# Nanobody substitutions against a transglycosylase SLT domain-containing protein

Target, a transglycosylase SLT domain-containing protein from Betaproteobacteria: MQAASHYSIPAELLVAIVRQEGGQVGKVYPRSHGTYFGPYQISDKWLSTFAKWGYDAKVLTHNACANVYAGAYVLAYYKAREPNWQRAIARYNVGSLDTPDRVDAGTRYARKVIGHWWNIYTKWTASANGK

Starting nanobody, numbered sequentially along the chain: QVQLQESGGGLVQPGGSLRLSCAASGDTSNILLVGWYRQAPGHQRELVAVKFDDGSTRYTESVKGRFTISRDNARKMVYLQMNSLKPEDTAVYYCNAIIWDNLRALRDSNGYWGQGTQVTVSS

Modelled complex:
């Protein structure tokens, strides 16, 4: 996966994130906390960041490649600011870990992502060599 | 770095029981999961059981109800209790650990491994 390589993200983890997010190309997801775009459910809070690269809401919604790169960027952004992947994955969902409720929600999200990651990890390892 | 050492293998009759142990040493603070794999001669190494850091477990179908993975964090031990053993359980059993910092299956050797312990189920 080119986006995972570009941002030095485990490819299995990036696939696990999109499986947990469950978004679709061409779909916009209005929520009480904001609007989310496409497969990786990119939050509208990132629009000013991505606008500098030509990634507006329409691009994030309709261009699968741009959406994947945006998701990888957001995950890498949090990994650069957290000591481990557990906290980075949690923040991908909840943004900050500044309250007990956000810590709890982020932890539940990270566990679901690891469930997806485990399924991908075992499938790819079995396919590669049965190691 | 994590180092793993298995013990408790041996020869047992069908229907018998064994408890495998895995001693972990080094930096065990970020272990995401521990697991047991096995490999019979001429076969691929296969997953037997895994236990995640939140306590959830998964087992391969052929061992469900017979094998139990457990972990003692204070003693840095991982166990596999094997009951109702069958000849098809004969294999070398390997302990495995994956840490949160190493989620790259295909590029990073898939975590830490012990050298294995032989289990033979035979009359």
């Amino acid at each position: 996966m080119q986006a995972a390589s570009h941002y030095s993200i485990p490819a299995e983890l990036l696939v696990a994130i999109v499986r947990q997010e469950g978004g679709q190309v061409g779909k916009v997801y209005p929520r009480s906390h904001g609007t989310y775009f496409g497969p990786y459910q990119i939050s509208d809070k990132w629009l000013s960041t991505f606008a500098k690269w030509g990634y507006d809401a329409k691009v994030l919604t309709h261009n699968a490649c741009a959406n994947v790169y945006a998701g990888a960027y957001v995950l890498a952004y949090y990994k650069a600011r957290e000591p481990n992947w557990q906290r980075a994955i949690a923040r991908y969902n909840v943004g900050s870990l500044d309250t007990p409720d956000r810590v709890d929600a982020g932890t539940r999200y990270a566990r679901k992502v690891i469930g997806h990651w485990w399924n991908i990890y075992t499938k790819w390892t079995a396919s590669a060599n049965g190691k | 770095q994590v180092q793993l050492q298995e013990s408790g293998g041996g020869l047992v009759q069908p229907g018998g029981s064994l408890r495998l142990s895995c001693a972990a040493s080094g930096d065990t603070s970020n272990i995401l999961l521990v697991g047991w794999y096995r490999q019979a001669p001429g076969h691929q190494r296969e997953l037997v059981a895994v236990k995640f850091d939140d306590g959830s477990t998964r087992y391969t179908e052929s061992v469900k109800g017979r094998f139990t993975i457990s972990r003692d964090n204070a003693r840095k031990m991982v166990y596999l209790q094997m009951n109702s053993l069958k000849p098809e359980d004969t294999a070398v059993y390997y302990c495995n650990a994956i840490i949160w910092d190493n989620l790259r299956a295909l590029r990073d050797s898939n975590g830490y491994w012990g050298q294995g312990t032989q289990v033979t189920v035979s009359s």

All structures and outcomes here come from prediction, not from measurements of binding.

## CDR1 and CDR2 at target I114 and W118

In round 1, L32→S + F52→P + R58→L + I98→T is predicted to be very harmful. In the starting design, the first incumbent, binder L32, F52 and I98 cover target I114, W117, W118 and Y121 between them. Binder R58 lies against target W118 and hydrogen-bonds to N119. The variant has no reliable placement, plausibly because so much nonpolar surface goes at once.

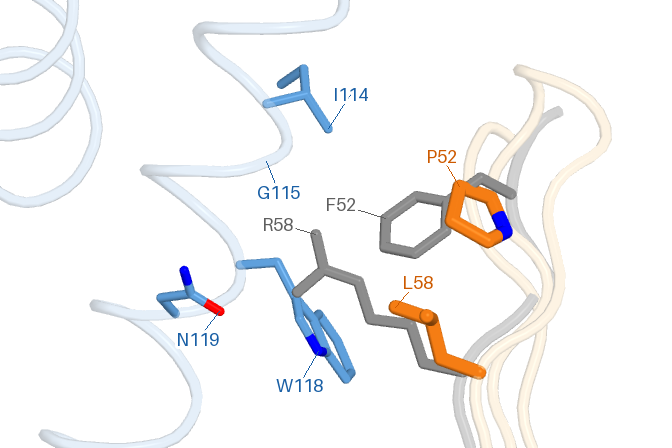
R58→L and F52→P, overlaid on the earlier pose near target I114, W118 and N119, with old side chains gray, new ones orange and target residues blue. Each close-up shows one of several predicted models, with close polar atoms joined by dashes; a bond that most other predictions lack is treated as absent in the text.

Round 2, L32→F + F52→S + D101→N + L106→I, is predicted to destabilize the complex greatly and yields no clear binding mode. Serine cannot span target I114 and W118 as the binder's F52 ring does, and a larger residue 32 may not make up for it. The two CDR3 changes could also contribute.

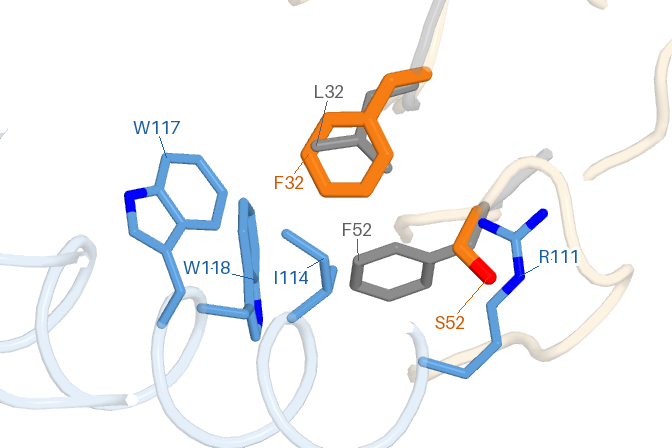
L32→F and F52→S, overlaid on the earlier pose beside target I114, W117 and W118.

## CDR3 near target P10 and E12

D101→G + L106→K, in round 3, is predicted to weaken binding sharply. Binder D101 only grazes target P83, N84 and W85, while L106 rests on target W124 and hydrogen-bonds to E12 through its backbone. Added flexibility or altered charge may unsettle the loop, but the model gives no dependable pose to check.

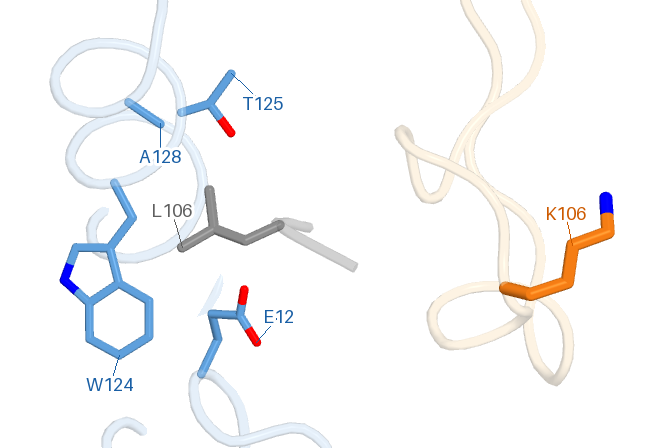
L106→K, overlaid on the earlier pose near target E12 and W124.

Round 4 brings D101→R + R104→N, which is predicted to be harmful. Binder R104 lies against target P10 and hydrogen-bonds to the backbone of S8, a reach that the shorter asparagine may lack. The charge at binder position 101 also reverses, and the variant's placement is uncertain.

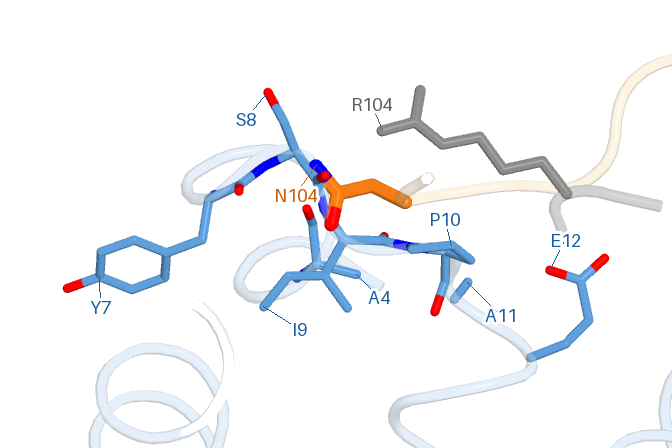
R104→N, overlaid on the earlier pose by target S8 and P10.

## CDR2 and CDR3 along the helical face

In round 5, F52→L + D108→G is predicted to destabilize the complex severely, leaving no well-defined pose. Binder D108 has no persistent target contact, so F52 is the likelier cause. Leucine is still hydrophobic, but it lacks the broad, flat ring that meets target I114 and W118.

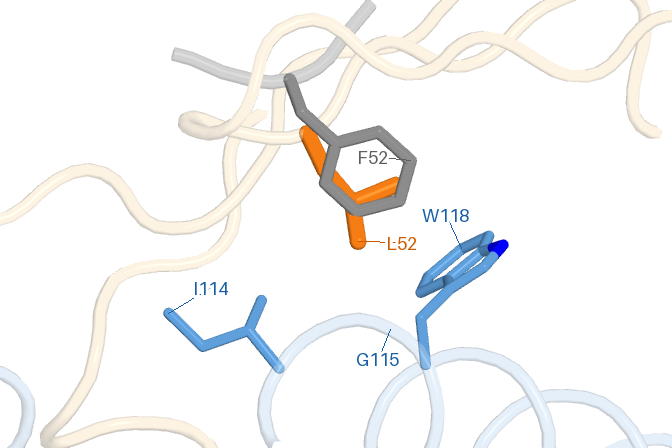
F52→L beside target I114 and W118.

D53→S + I98→T + D101→E + A105→L is predicted to be very harmful in round 6. Binder D53 can no longer form its salt bridge to target R111, and I98, which lies on target W117 and Y121, becomes more polar. Binder A105, against target E12 and Y121, grows. With no trustworthy pose, these effects cannot be separated.

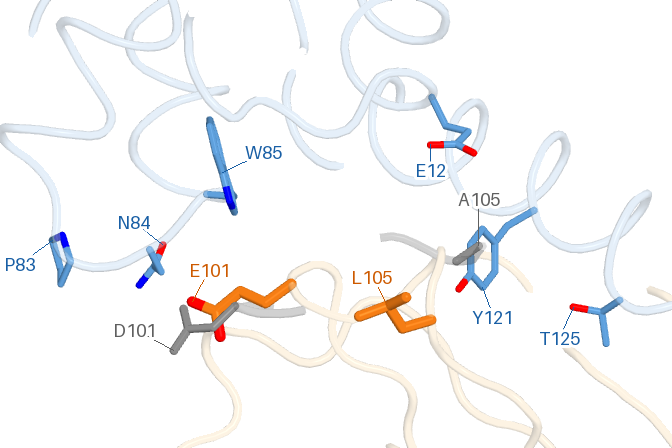
A105→L and D101→E near target E12, N84, W85 and Y121.

Round 7, L32→F + L103→Y, is predicted to weaken binding greatly. Binder L103 sits among target P10, W85, I114 and W117, with a backbone hydrogen bond to W117, and L32 shares the last two partners. Two added rings may crowd this patch, although the variant is not placed reliably enough to tell.

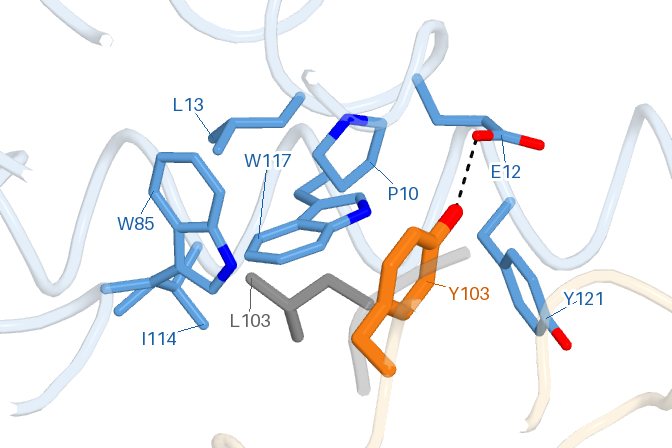
L103→Y among target P10, W85, I114 and W117.

## The stretch from target R111 to W118

For round 8, D53→E + D54→S is predicted to be very harmful, and no convincing complex emerges. Both binder aspartates face target R111, with D53 forming the salt bridge and D54 lying against it. Glutamate keeps the charge, while serine offers less surface to rest on the arginine. The old contacts do little to explain so large a drop.

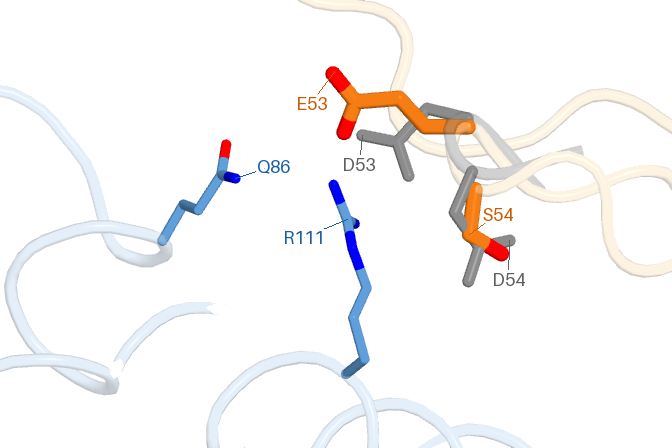
D53→E and D54→S, overlaid on the earlier pose near target Q86 and R111.

L32→V + R58→V + D101→Y + A105→I, in round 9, is predicted to destabilize the complex heavily. The shorter valines may not reach target I114 and W117 from binder position 32, or target W118 from position 58. Binder CDR3 also gains bulk at two sites. The pose is unresolved, and no single cause stands out.

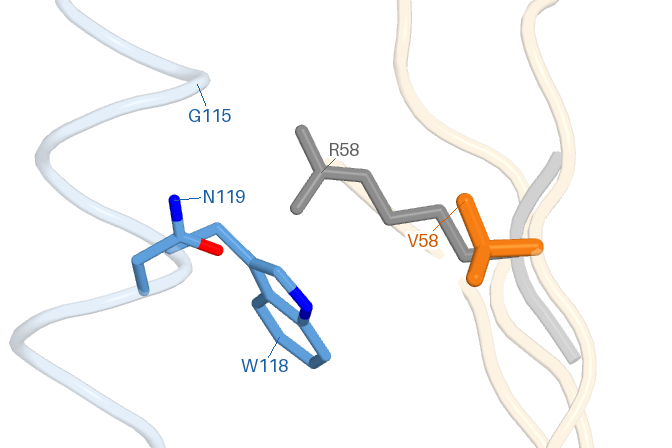
R58→V, overlaid on the earlier pose beside target W118 and N119.

Round 10, L33→S + F52→L + L103→G + L106→V, is predicted to weaken binding severely, again without a credible pose. Every substitution shrinks a hydrophobic contact residue. Binder L33 and F52 both meet target W118, and glycine leaves no side chain for the cluster around target W85 and W117, so lost packing is a reasonable explanation.

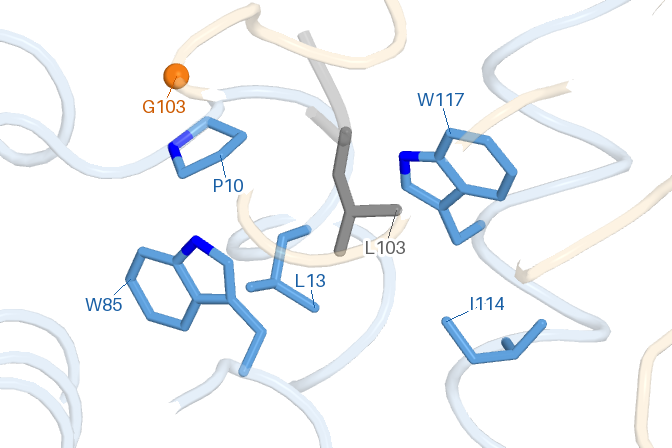
L103→G, overlaid on the earlier pose among target P10, W85, I114 and W117.

In round 11, D54→W + R58→K is predicted to strengthen binding greatly, and the variant becomes the incumbent. Binder W54 keeps the contact with target R111 and extends onto I114. An indole suits both partners, since it can lie against an arginine and cover an aliphatic side chain. Binder K58 still rests on target W118 but lacks the hydrogen bond to N119, and the salt bridge from binder D53 to target R111 disappears too. Broader packing appears to outweigh these polar losses, though neither substitution is tested alone.

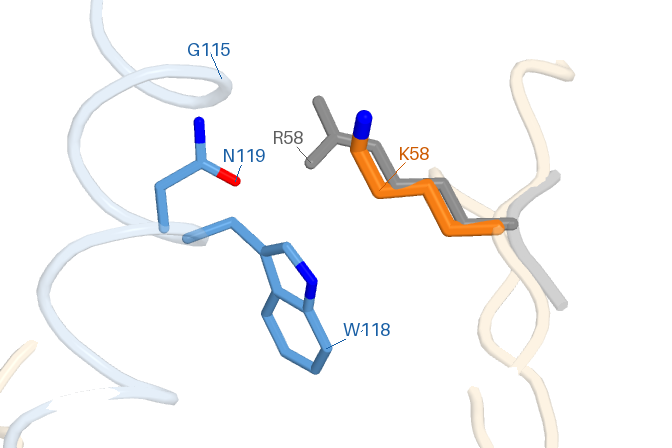
R58→K beside target W118 and N119.

Built on this incumbent, round 12's L33→I + F52→Q is predicted to be very harmful and has no dependable pose. Glutamine puts a polar amide where the binder's ring covers target I114 and W118. Isoleucine branches closer to the backbone than binder L33 and may meet target W118 differently.

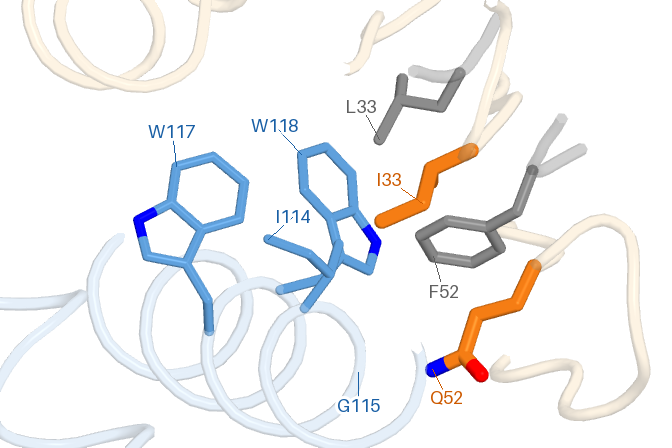
F52→Q and L33→I near target I114 and W118.

## Around target Y121 and W124

I99→K + A105→L + L106→T + D108→G, in round 13, is predicted to stabilize the complex and is carried forward as the incumbent. Binder A105 only brushes target E12 in the previous incumbent, whereas L105 lies against E12, Y121 and W124. Binder T106 loses the backbone hydrogen bond to target E12 and keeps just a light touch on W124. Binder positions 99 and 108 make no lasting contact before or after.

The leucine at 105 seems to take over nonpolar packing from 106, although its effect is not isolated. A105→L also appears in round 6 and D108→G in round 5, so a poor combination need not rule out each of its members.

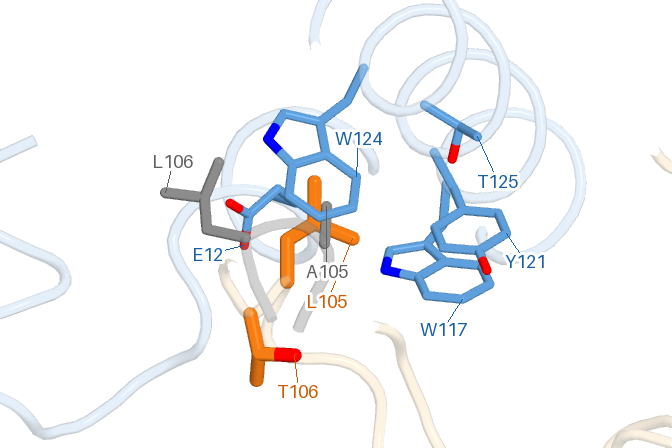
A105→L and L106→T near target E12, Y121 and W124.

Round 14, L33→F + V50→Y + K58→L + T106→G, is predicted to be very harmful. Binder F33 adds target Y121 to its contact with W118, but Y50 only skims target W118, where valine sits snugly. Binder L58 keeps its contact with target W118, and G106 remains marginal at target W124. Two new rings may fit poorly around target W118, but the contacts explain the loss only in part.

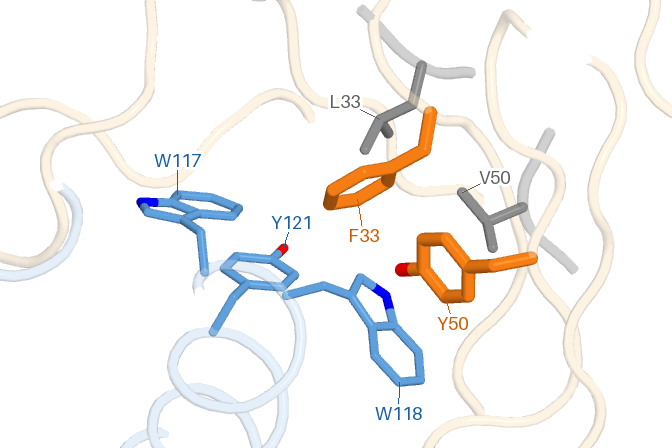
L33→F and V50→Y beside target W118 and Y121.

## The patch around target W85 and I114

In round 15, W100→L + N102→D + R107→W + N110→M is predicted to weaken binding sharply, with no settled pose. Binder W100 spans target W85, Q86 and I114, an area that leucine probably cannot cover. Binder N110 lies on target Y121, while N102 and R107 only graze target W117 and W124, respectively. Any of these could share the blame.

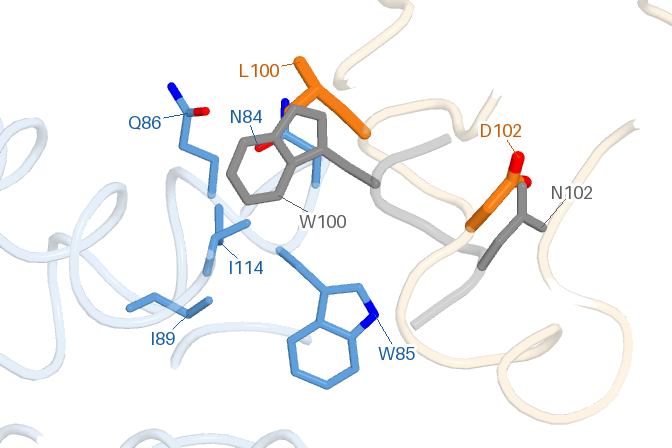
W100→L and N102→D near target W85, Q86 and I114.

L32→I + F52→V is predicted to destabilize the complex greatly in round 16. Both binder positions contact target I114, and F52 also reaches W118. The new side chains remain nonpolar, yet the model cannot place the variant with confidence, which suggests that size and shape matter here as well as hydrophobicity.

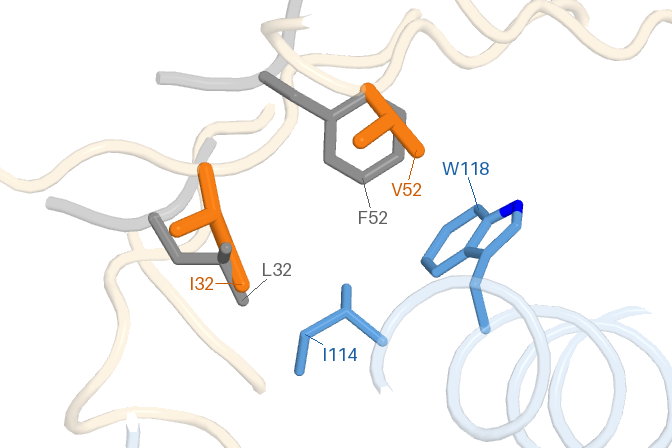
F52→V and L32→I beside target I114 and W118.

Round 17, W54→F + I98→V + L103→V + R104→Y, is predicted to be very harmful and gives no reliable pose. The first three substitutions trim side chains that cover target R111, I114 and W117, with binder L103 also reaching target P10, L13 and W85. Tyrosine may not reproduce the hydrogen bond from binder R104 to the backbone of target S8.

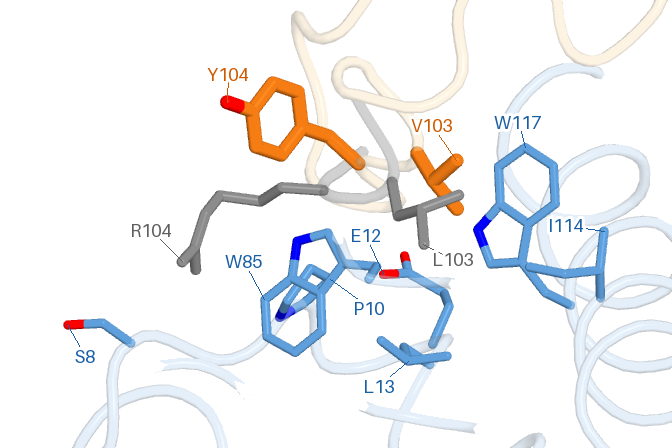
L103→V and R104→Y near target S8, P10, W85 and W117.

## The whole interface

The best design is the round 13 incumbent, carrying D54→W + R58→K + I99→K + A105→L + L106→T + D108→G. It is predicted to bind far more strongly than the start, with moderate confidence in the modelled interface.

Final nanobody: QVQLQESGGGLVQPGGSLRLSCAASGDTSNILLVGWYRQAPGHQRELVAVKFDWGSTKYTESVKGRFTISRDNARKMVYLQMNSLKPEDTAVYYCNAIKWDNLRLTRGSNGYWGQGTQVTVSS

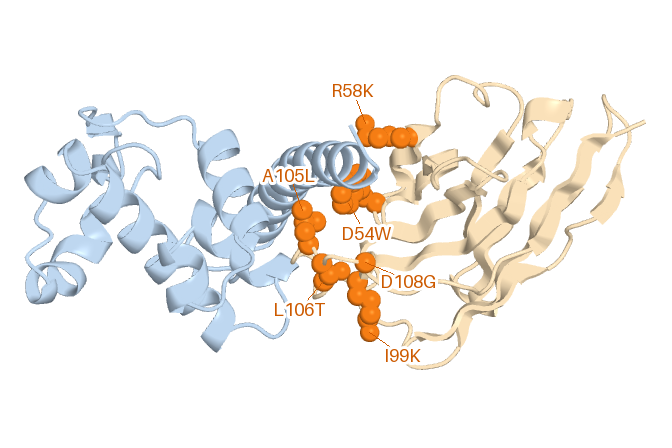
The final complex, with the target pale blue, the binder pale orange and side chains that differ from the start as orange spheres.

The predictions favor close nonpolar coverage of the target's helical residues I114, W117, W118 and Y121. On the binder, that means aromatic rings at F52, W54 and W100, with aliphatic side chains at L32, L33, framework L47, V50 and I98. The long chain of K58 adds cover over target W118. In CDR3, the favored arrangement has L103 in the cluster around target W85 and W117, R104 reaching the backbone of target S8, and L105 across target E12, Y121 and W124.

The predictions argue against replacing binder F52, resizing L103 or crowding target W118 with extra rings. Every variant altering binder L32 or D101 also fares poorly, although all of these lessons come from combined substitutions. The salt bridge to target R111 and the hydrogen bonds to target N119 and E12 appear expendable when packing improves nearby.